# Tuning an antibody Fv against a MazG domain protein

The target is a protein from Nostocaceae containing a putative catalytic core domain of the NTP pyrophosphohydrolase MazG. The site is a mostly helical surface with a short strand along one edge and a loop nearby.

Target sequence: MTPVVKPSSWLEKGIQLKKVNNINLFKITDELSDRMQELVDKKTADSQTPEEEAELEAIGELVIIVTYINGMIANEARESNEPGNRDMGIDRN

Starting Fv: VH: EVTLKESGPALVKPTQTLTLTCTFSGFSLSTSGFSVGWIRQPPGKALEWLANIFSSDEKFYNPSLKNRLTISKDTSKNQVVLTMTNMDPVDTATYYCARVEKNYFDVWGQGTMVTVSS VL: DIQMTQSPSSLSASVGDRVTITCLASEDIDNALAWYQQKPGKAPKLLIYAAFLTDSGVPSRFSGSGSGTDYTLTISSLQPEDFATYYCQQAGIFIITFGGGTKVEIK

The two are predicted to dock like this:
């Protein structure tokens, strides 16, 4: 059975929350990174199936969404606090 | 068809303020999804990002140049304006405006060369 | 700020060669990376976004790969029209940084 892969198909295994410079950001897991590399290798070798091509596109859309959300999170944290204070574990809510 | 075109002075004297206008068509900053940015390139050197402005009017600047840059938009004219104060000969470069879609500069203007010299 | 170190700064290769250009980020950027091609006297052109997606109309010989801090642009079979300087870009919405560029010359 070959299920249809959508960006949401990789949420549980492909995206994790990690603290970076005292800000919680969404990070790509090793599992998703490895899968992306595998799909790119097949694309380079001109050996992708149509299903694998669609999966790579879906993963790409997920990366774009995560990058944008992380940017919004980082920008809000930067504008809301003096740099030193927000990195010191000050409760913001 | 999406196009952007830079306009402004070709020659600026040291200490003067540079004002560049980006006029674009084929998309709008009145709705979300796009932004416009400015990038410069000194002759024979690498690209350097300057600033972005979003449809929300949110603005982001290169931290090393933040005190010298102001970006603004006139959505009704499809224009974005960059102002850079206190020009110096090291600021001699080609200045590009470009559309941002999906966090990347997907369409660029042709660029305009600005020389800073006495 | 995130620094992008691009290598090599220049290379010479023959038509048909496989060419690999690398970009190293000073911190993990989670595939928020683009590759641009710039020919002399022209504006840059987007090739690859999200580290591995090709922009519309980009030849299939161009591919991006990598993760974390290490990213690669590969040209599988170099063509005469691929003479250019290539730039990587770290893409965040509040800080954008370009690599130093790689000039590709044909022998």

Nothing here is measured at the bench: the structures and the effect of each substitution are all computed. Binder residues carry a VH or VL label and are numbered sequentially along each chain, not by an antibody scheme. Unlabelled residues belong to the target.

At the start, VL makes most of the contacts, with VL F52 lying against M36, V40, L56, I59, G60 and V63. Each round modifies the template, meaning the best design so far, and is compared with it.

## CDR-L3 and the strand edge

Round 1 tries VL A91Y, and predicted affinity is much lower. The alanine only grazes T67 on the helix, and the tyrosine cannot be placed with confidence. The ring may not fit there, but that is an inference. The template stays.

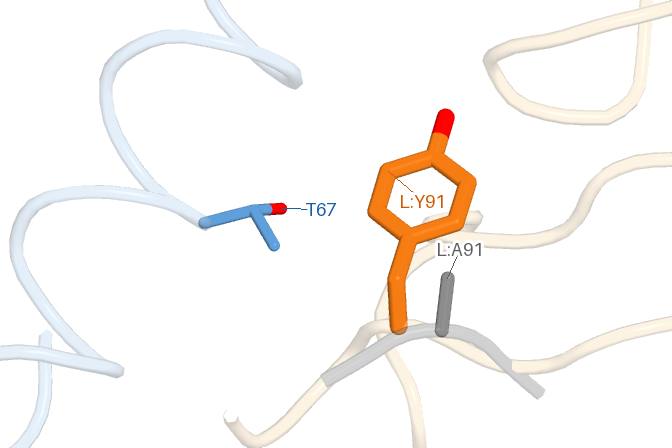
VL A91Y beside T67, with the old side chain gray, the new one orange and the target blue. The close-ups each come from a single predicted structure, whose polar contacts are dashed; the description keeps to bonds found in a majority of the models.

Round 2, VL D30T, leaves predicted affinity about the same. The CDR-L1 aspartate rests on K27 and I28, forming a salt bridge to K27 and a hydrogen bond to the I28 backbone. Threonine keeps only the packing, so those polar contacts seem to bring little net benefit. It is not kept.

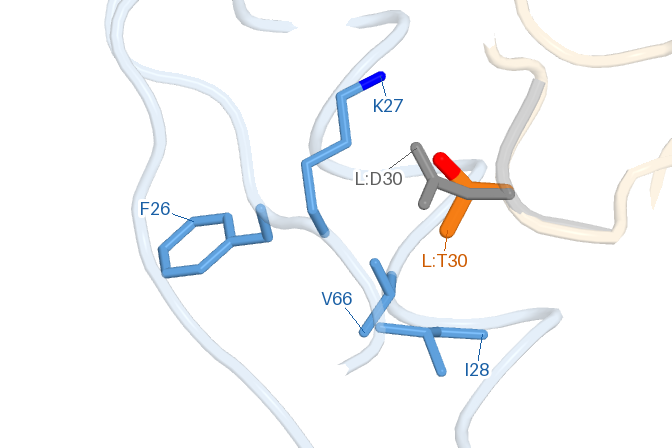
VL D30T with F26, K27, I28 and V66.

In round 3, VL D30N is expected to enhance affinity. Asparagine gives up the salt bridge but stays against K27 and hydrogen-bonds to the backbone of both F26 and I28. An amide can donate as well as accept hydrogen bonds, which may suit an exposed strand edge. Although VH E58 loses its bond to N75, this becomes the template.

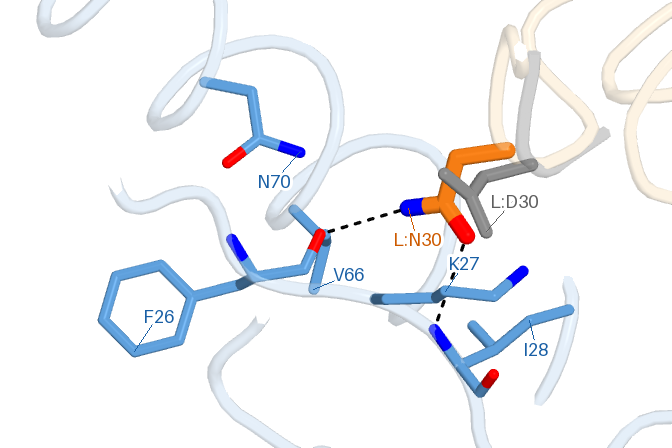
VL D30N with F26, K27, I28, V66 and N70.

## The helical face

Round 4 combines VH F60S with VL N31G/L53K/F94Y, and predicted affinity is lower. VH S60 keeps the phenylalanine's contact with I90 but loses N75. VL F94 lies on Y68, G71 and M72, whereas the tyrosine sits on G71 and N75. VL G31 loses a light touch on M36, and VL K53 trades packing on L56 for salt bridges to E57 and E61.

Lost hydrophobic packing may outweigh the new contacts, including a hydrogen bond from VL S67 to S33, but no single substitution can be blamed. None is carried forward.

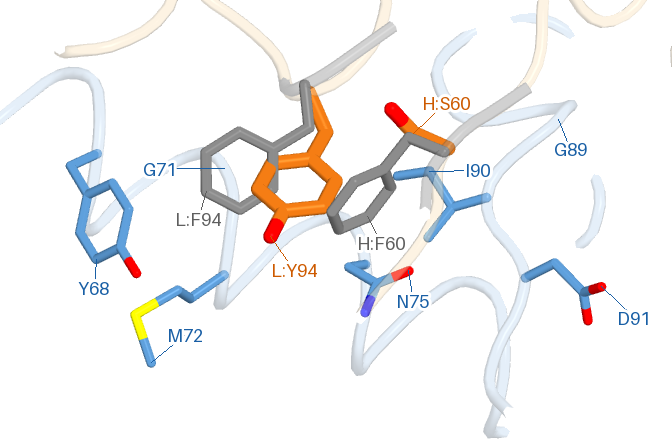
VL F94Y and VH F60S with target residues including Y68, G71, M72, N75 and I90.

With VL I93L in round 5, predicted affinity is higher. The CDR-L3 isoleucine contacts A74, and its backbone hydrogen-bonds to R78. Leucine loses that bond but spreads across N70, A74 and I90, suggesting that its shape fits better. Elsewhere, VH E58 regains its bond to N75 and VH K66 meets N93. The leucine joins the template.

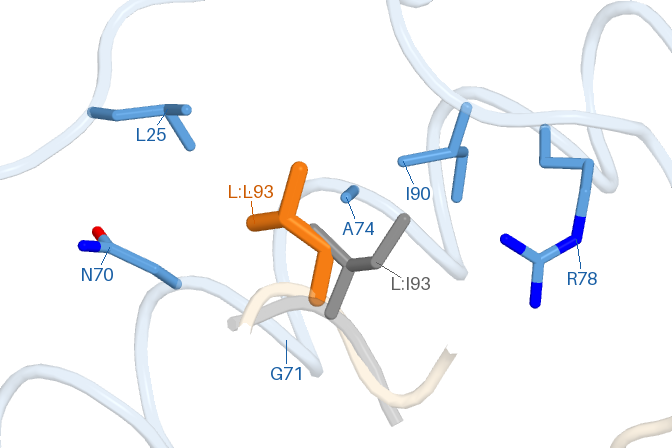
VL I93L with L25, N70, G71, A74, R78 and I90.

Round 6 makes VL A32N, which is expected to reduce affinity sharply. The CDR-L1 alanine sits against T67, and asparagine keeps that contact while adding a hydrogen bond to it. VH K66 also leaves N93. Accommodating a larger, polar group probably costs more than the bond repays, and the alanine stays.

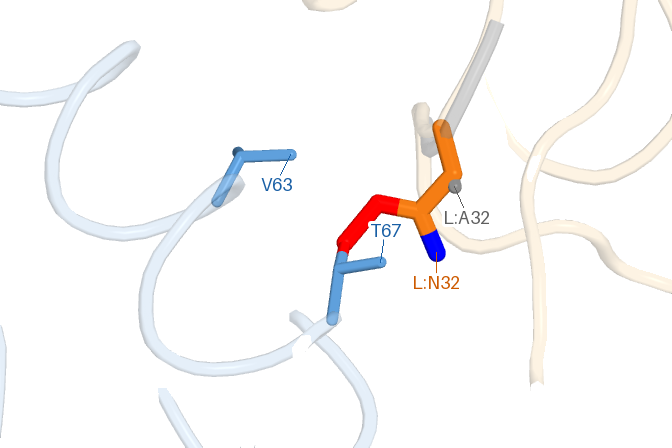
VL A32N beside V63 and T67.

## The VH loops and CDR-L1

Predicted affinity is much lower in round 7, with VH E58A. The CDR-H2 glutamate hydrogen-bonds to N75, though it sits near the like-charged E79. Alanine only brushes D91, and the contact between VH K66 and N93 disappears. In this template, the lost contacts appear to matter more than any relief of repulsion, so the glutamate remains.

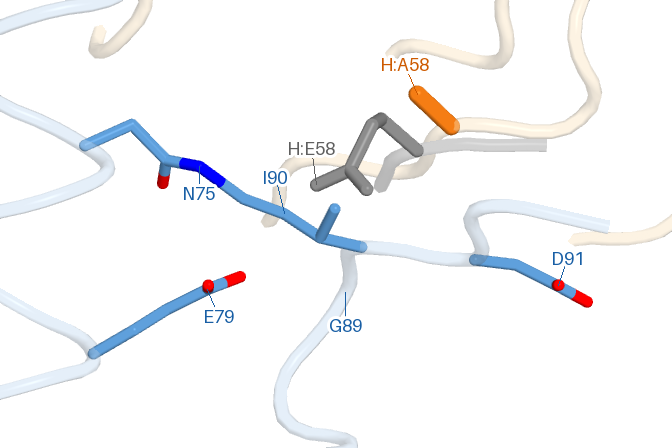
VH E58A with N75, E79, G89, I90 and D91.

Round 8 brings VH K102Y, and predicted affinity is lower. Both side chains lie against I64 from CDR-H3, and the variant even adds a hydrogen bond from VL S67 to S33. The contacts do not explain the drop. The template keeps its lysine.

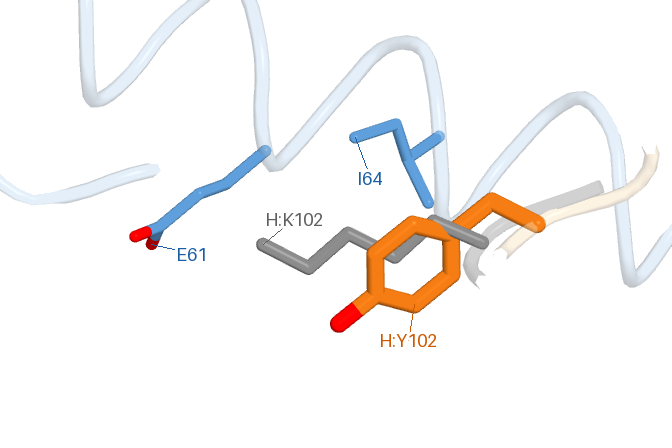
VH K102Y near E61 and I64.

Round 9 pairs VH N103V with VL N31F, a combination expected to enhance affinity. At VH 103, old and new residues alike only skim T67 and Y68. At VL 31, an asparagine that hardly reaches M36 and V63 gives way to a ring resting on I28 and S33. That packing is a plausible source of the gain, though neither substitution is tested alone. VH K66 loses N93, and both substitutions enter the template.

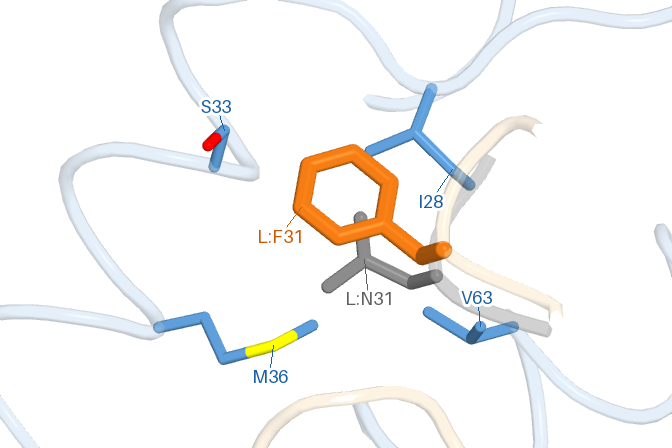
VL N31F with I28, S33, M36 and V63.

## CDR-L1 and CDR-L2

Round 10 is the reversion VL N30D, and predicted affinity is essentially unchanged. The K27 salt bridge returns, the F26 backbone bond goes and the I28 backbone bond persists. The advantage asparagine shows in round 3 therefore seems to depend on context, perhaps on the neighbouring residue. The template retains VL N30.

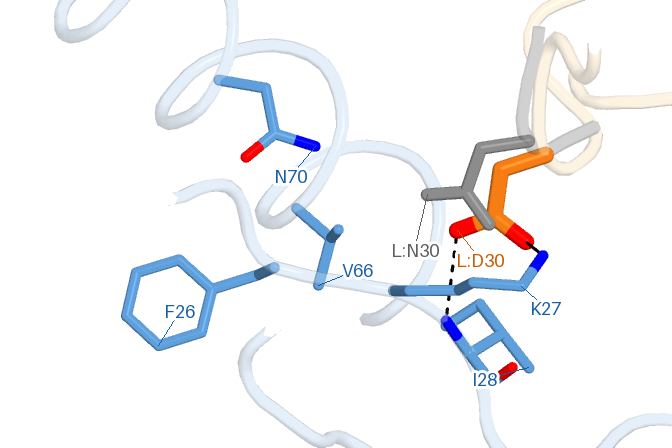
VL N30D with F26, K27, I28, V66 and N70.

VL F31R, in round 11, is expected to reduce affinity. Arginine hydrogen-bonds to S33 and lies along S33 and M36, but it gives up the ring's contact with I28. The original asparagine also lacks that contact just before round 9, so hydrophobic cover for I28 looks useful. The phenylalanine stays.

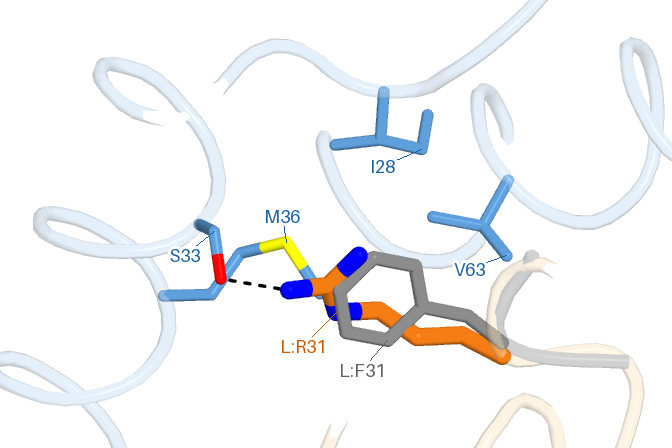
VL F31R with I28, S33, M36 and V63.

Round 12 tests VL A32Q, for which predicted affinity is lower. Like asparagine, glutamine adds a hydrogen bond to the packing alanine already has with T67. Other contacts shift: VH Y61 reaches D91 and VH V103 settles on T67, while VH F54 leaves Y68, VL Y49 leaves I64 and VL F94 leaves M72. Both amides lose to alanine, suggesting a spot best left small and nonpolar. The template is unchanged.

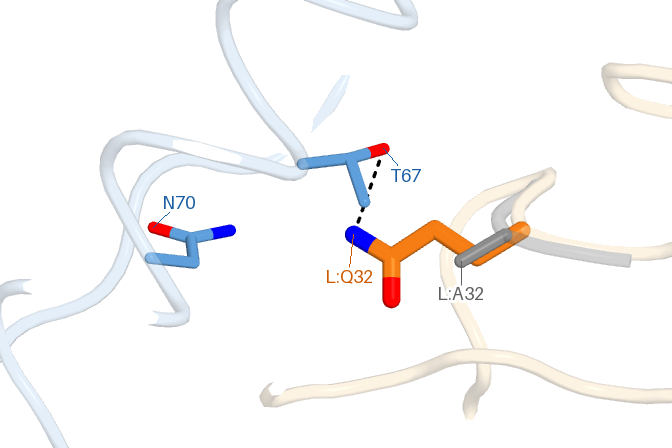
VL A32Q beside T67 and N70.

In round 13, VL T54N has no clear effect on predicted affinity. Threonine and asparagine each hydrogen-bond to K43 from CDR-L2, so either seems able to do the job. Threonine is retained.

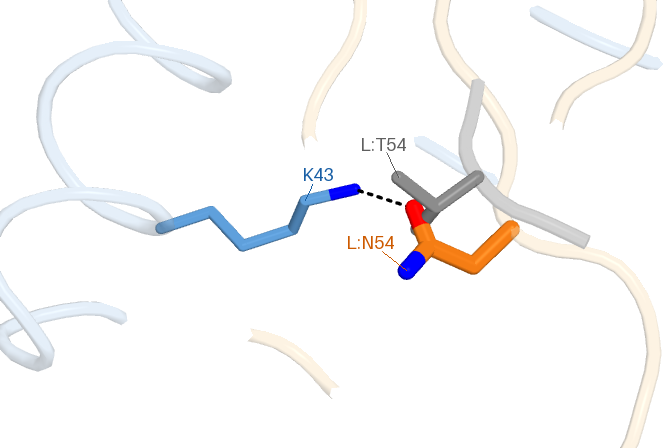
VL T54N next to K43.

## CDR-H2 and CDR-L3

Round 14 applies VH E58R/F60L with VL A50F/F94S, and predicted affinity is far lower. VL F50 presses on G60, V63 and I64, where alanine makes only glancing contact. VL S94, however, gives up the ring's seat on Y68, G71 and M72. VH R58 and VH L60 both leave N75 and merely brush the stretch from G89 to D91.

Packing by VH F54, VL Y49 and VL L53 is also lost, despite some gains along the strand. Removing the aromatics may loosen the helical interface, or the new ring may displace its neighbours. This round cannot separate those explanations, and the set is dropped.

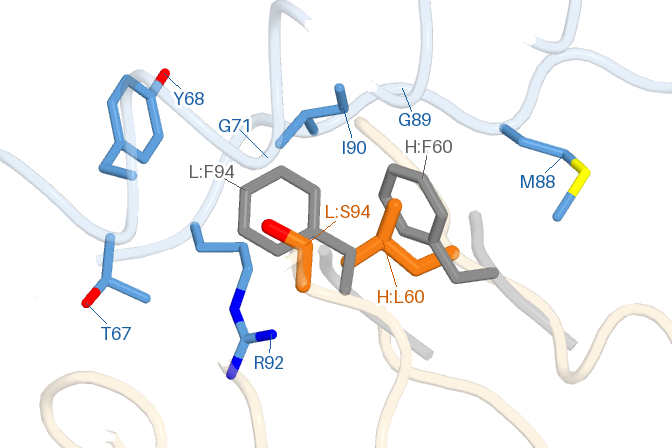
VL F94S and VH F60L with target residues including T67, Y68, G71, G89 and I90.

Round 15 combines VH E58A with VL N30D/A91L/G92F, and predicted affinity is higher. VL L91 rests on T67, which alanine only grazes, while VL A32 loses its contact there. VL F92 reaches L25 where glycine has no lasting contact, and VL L93 now meets L25 too. VL D30 again exchanges the F26 backbone bond for the K27 salt bridge.

VH A58 makes no stable contact, but the glutamate in this template is only just touching N75, which may be why its removal is tolerated here and not in round 7. The new CDR-L3 packing is a reasonable explanation for the gain, though it is not isolated. All four substitutions are kept.

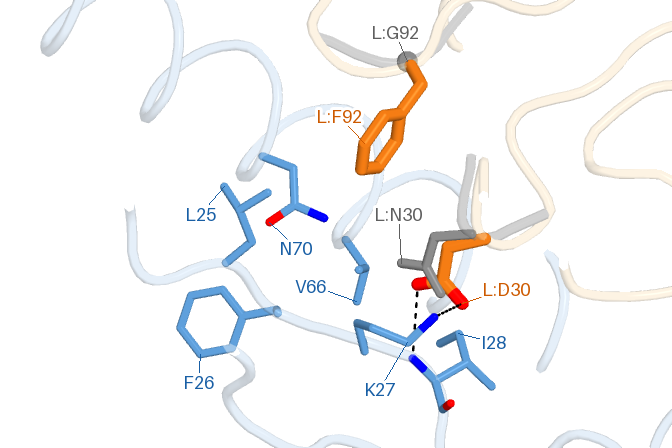
VL N30D/G92F with L25, F26, K27, I28, V66 and N70.

## The whole interface

The round 15 design is the best overall, with a confidently modelled interface and much higher predicted affinity than the start. It carries VH E58A/N103V and VL N31F/A91L/G92F/I93L, with VL 30 back to its original aspartate.

Final Fv: VH: EVTLKESGPALVKPTQTLTLTCTFSGFSLSTSGFSVGWIRQPPGKALEWLANIFSSDAKFYNPSLKNRLTISKDTSKNQVVLTMTNMDPVDTATYYCARVEKVYFDVWGQGTMVTVSS VL: DIQMTQSPSSLSASVGDRVTITCLASEDIDFALAWYQQKPGKAPKLLIYAAFLTDSGVPSRFSGSGSGTDYTLTISSLQPEDFATYYCQQLFLFIITFGGGTKVEIK

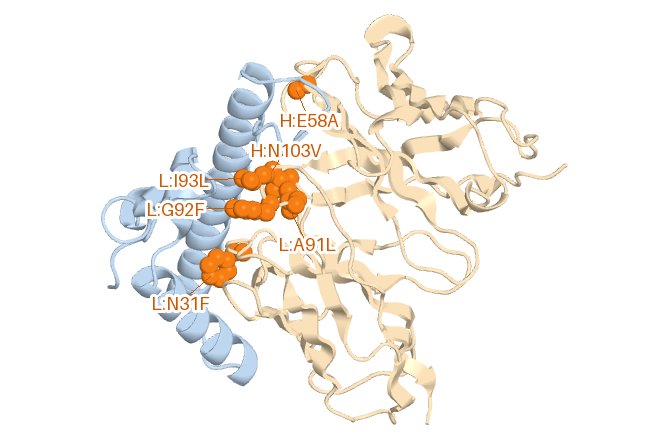
The final complex, with the target pale blue, the binder pale orange and side chains that differ from the start as orange spheres.

The predictions favor broad hydrophobic coverage, mostly from VL. In the best design, aromatics sit at VL 52 on the patch around M36 and V63, at VL 31 on I28, at VL 92 on L25 and at VL 94 on Y68, G71 and M72. Leucines at VL 91 and VL 93 cover T67, N70 and A74. VH contributes rings at 54 and 60, on Y68 and N75 respectively, and lysine is preferred to tyrosine at VH 102 over I64.

Polar contacts allow more choice: aspartate or asparagine at VL 30 for the strand backbone, and threonine or asparagine at VL 54 for K43. The predictions argue against amides at VL 32, arginine at VL 31, tyrosine at VL 91 and removing VH E58 while it bonds to N75. Both sets that replace VH F60 and VL F94 also fare worse. On this surface, an added hydrogen bond or salt bridge is generally not predicted to make up for disturbed packing.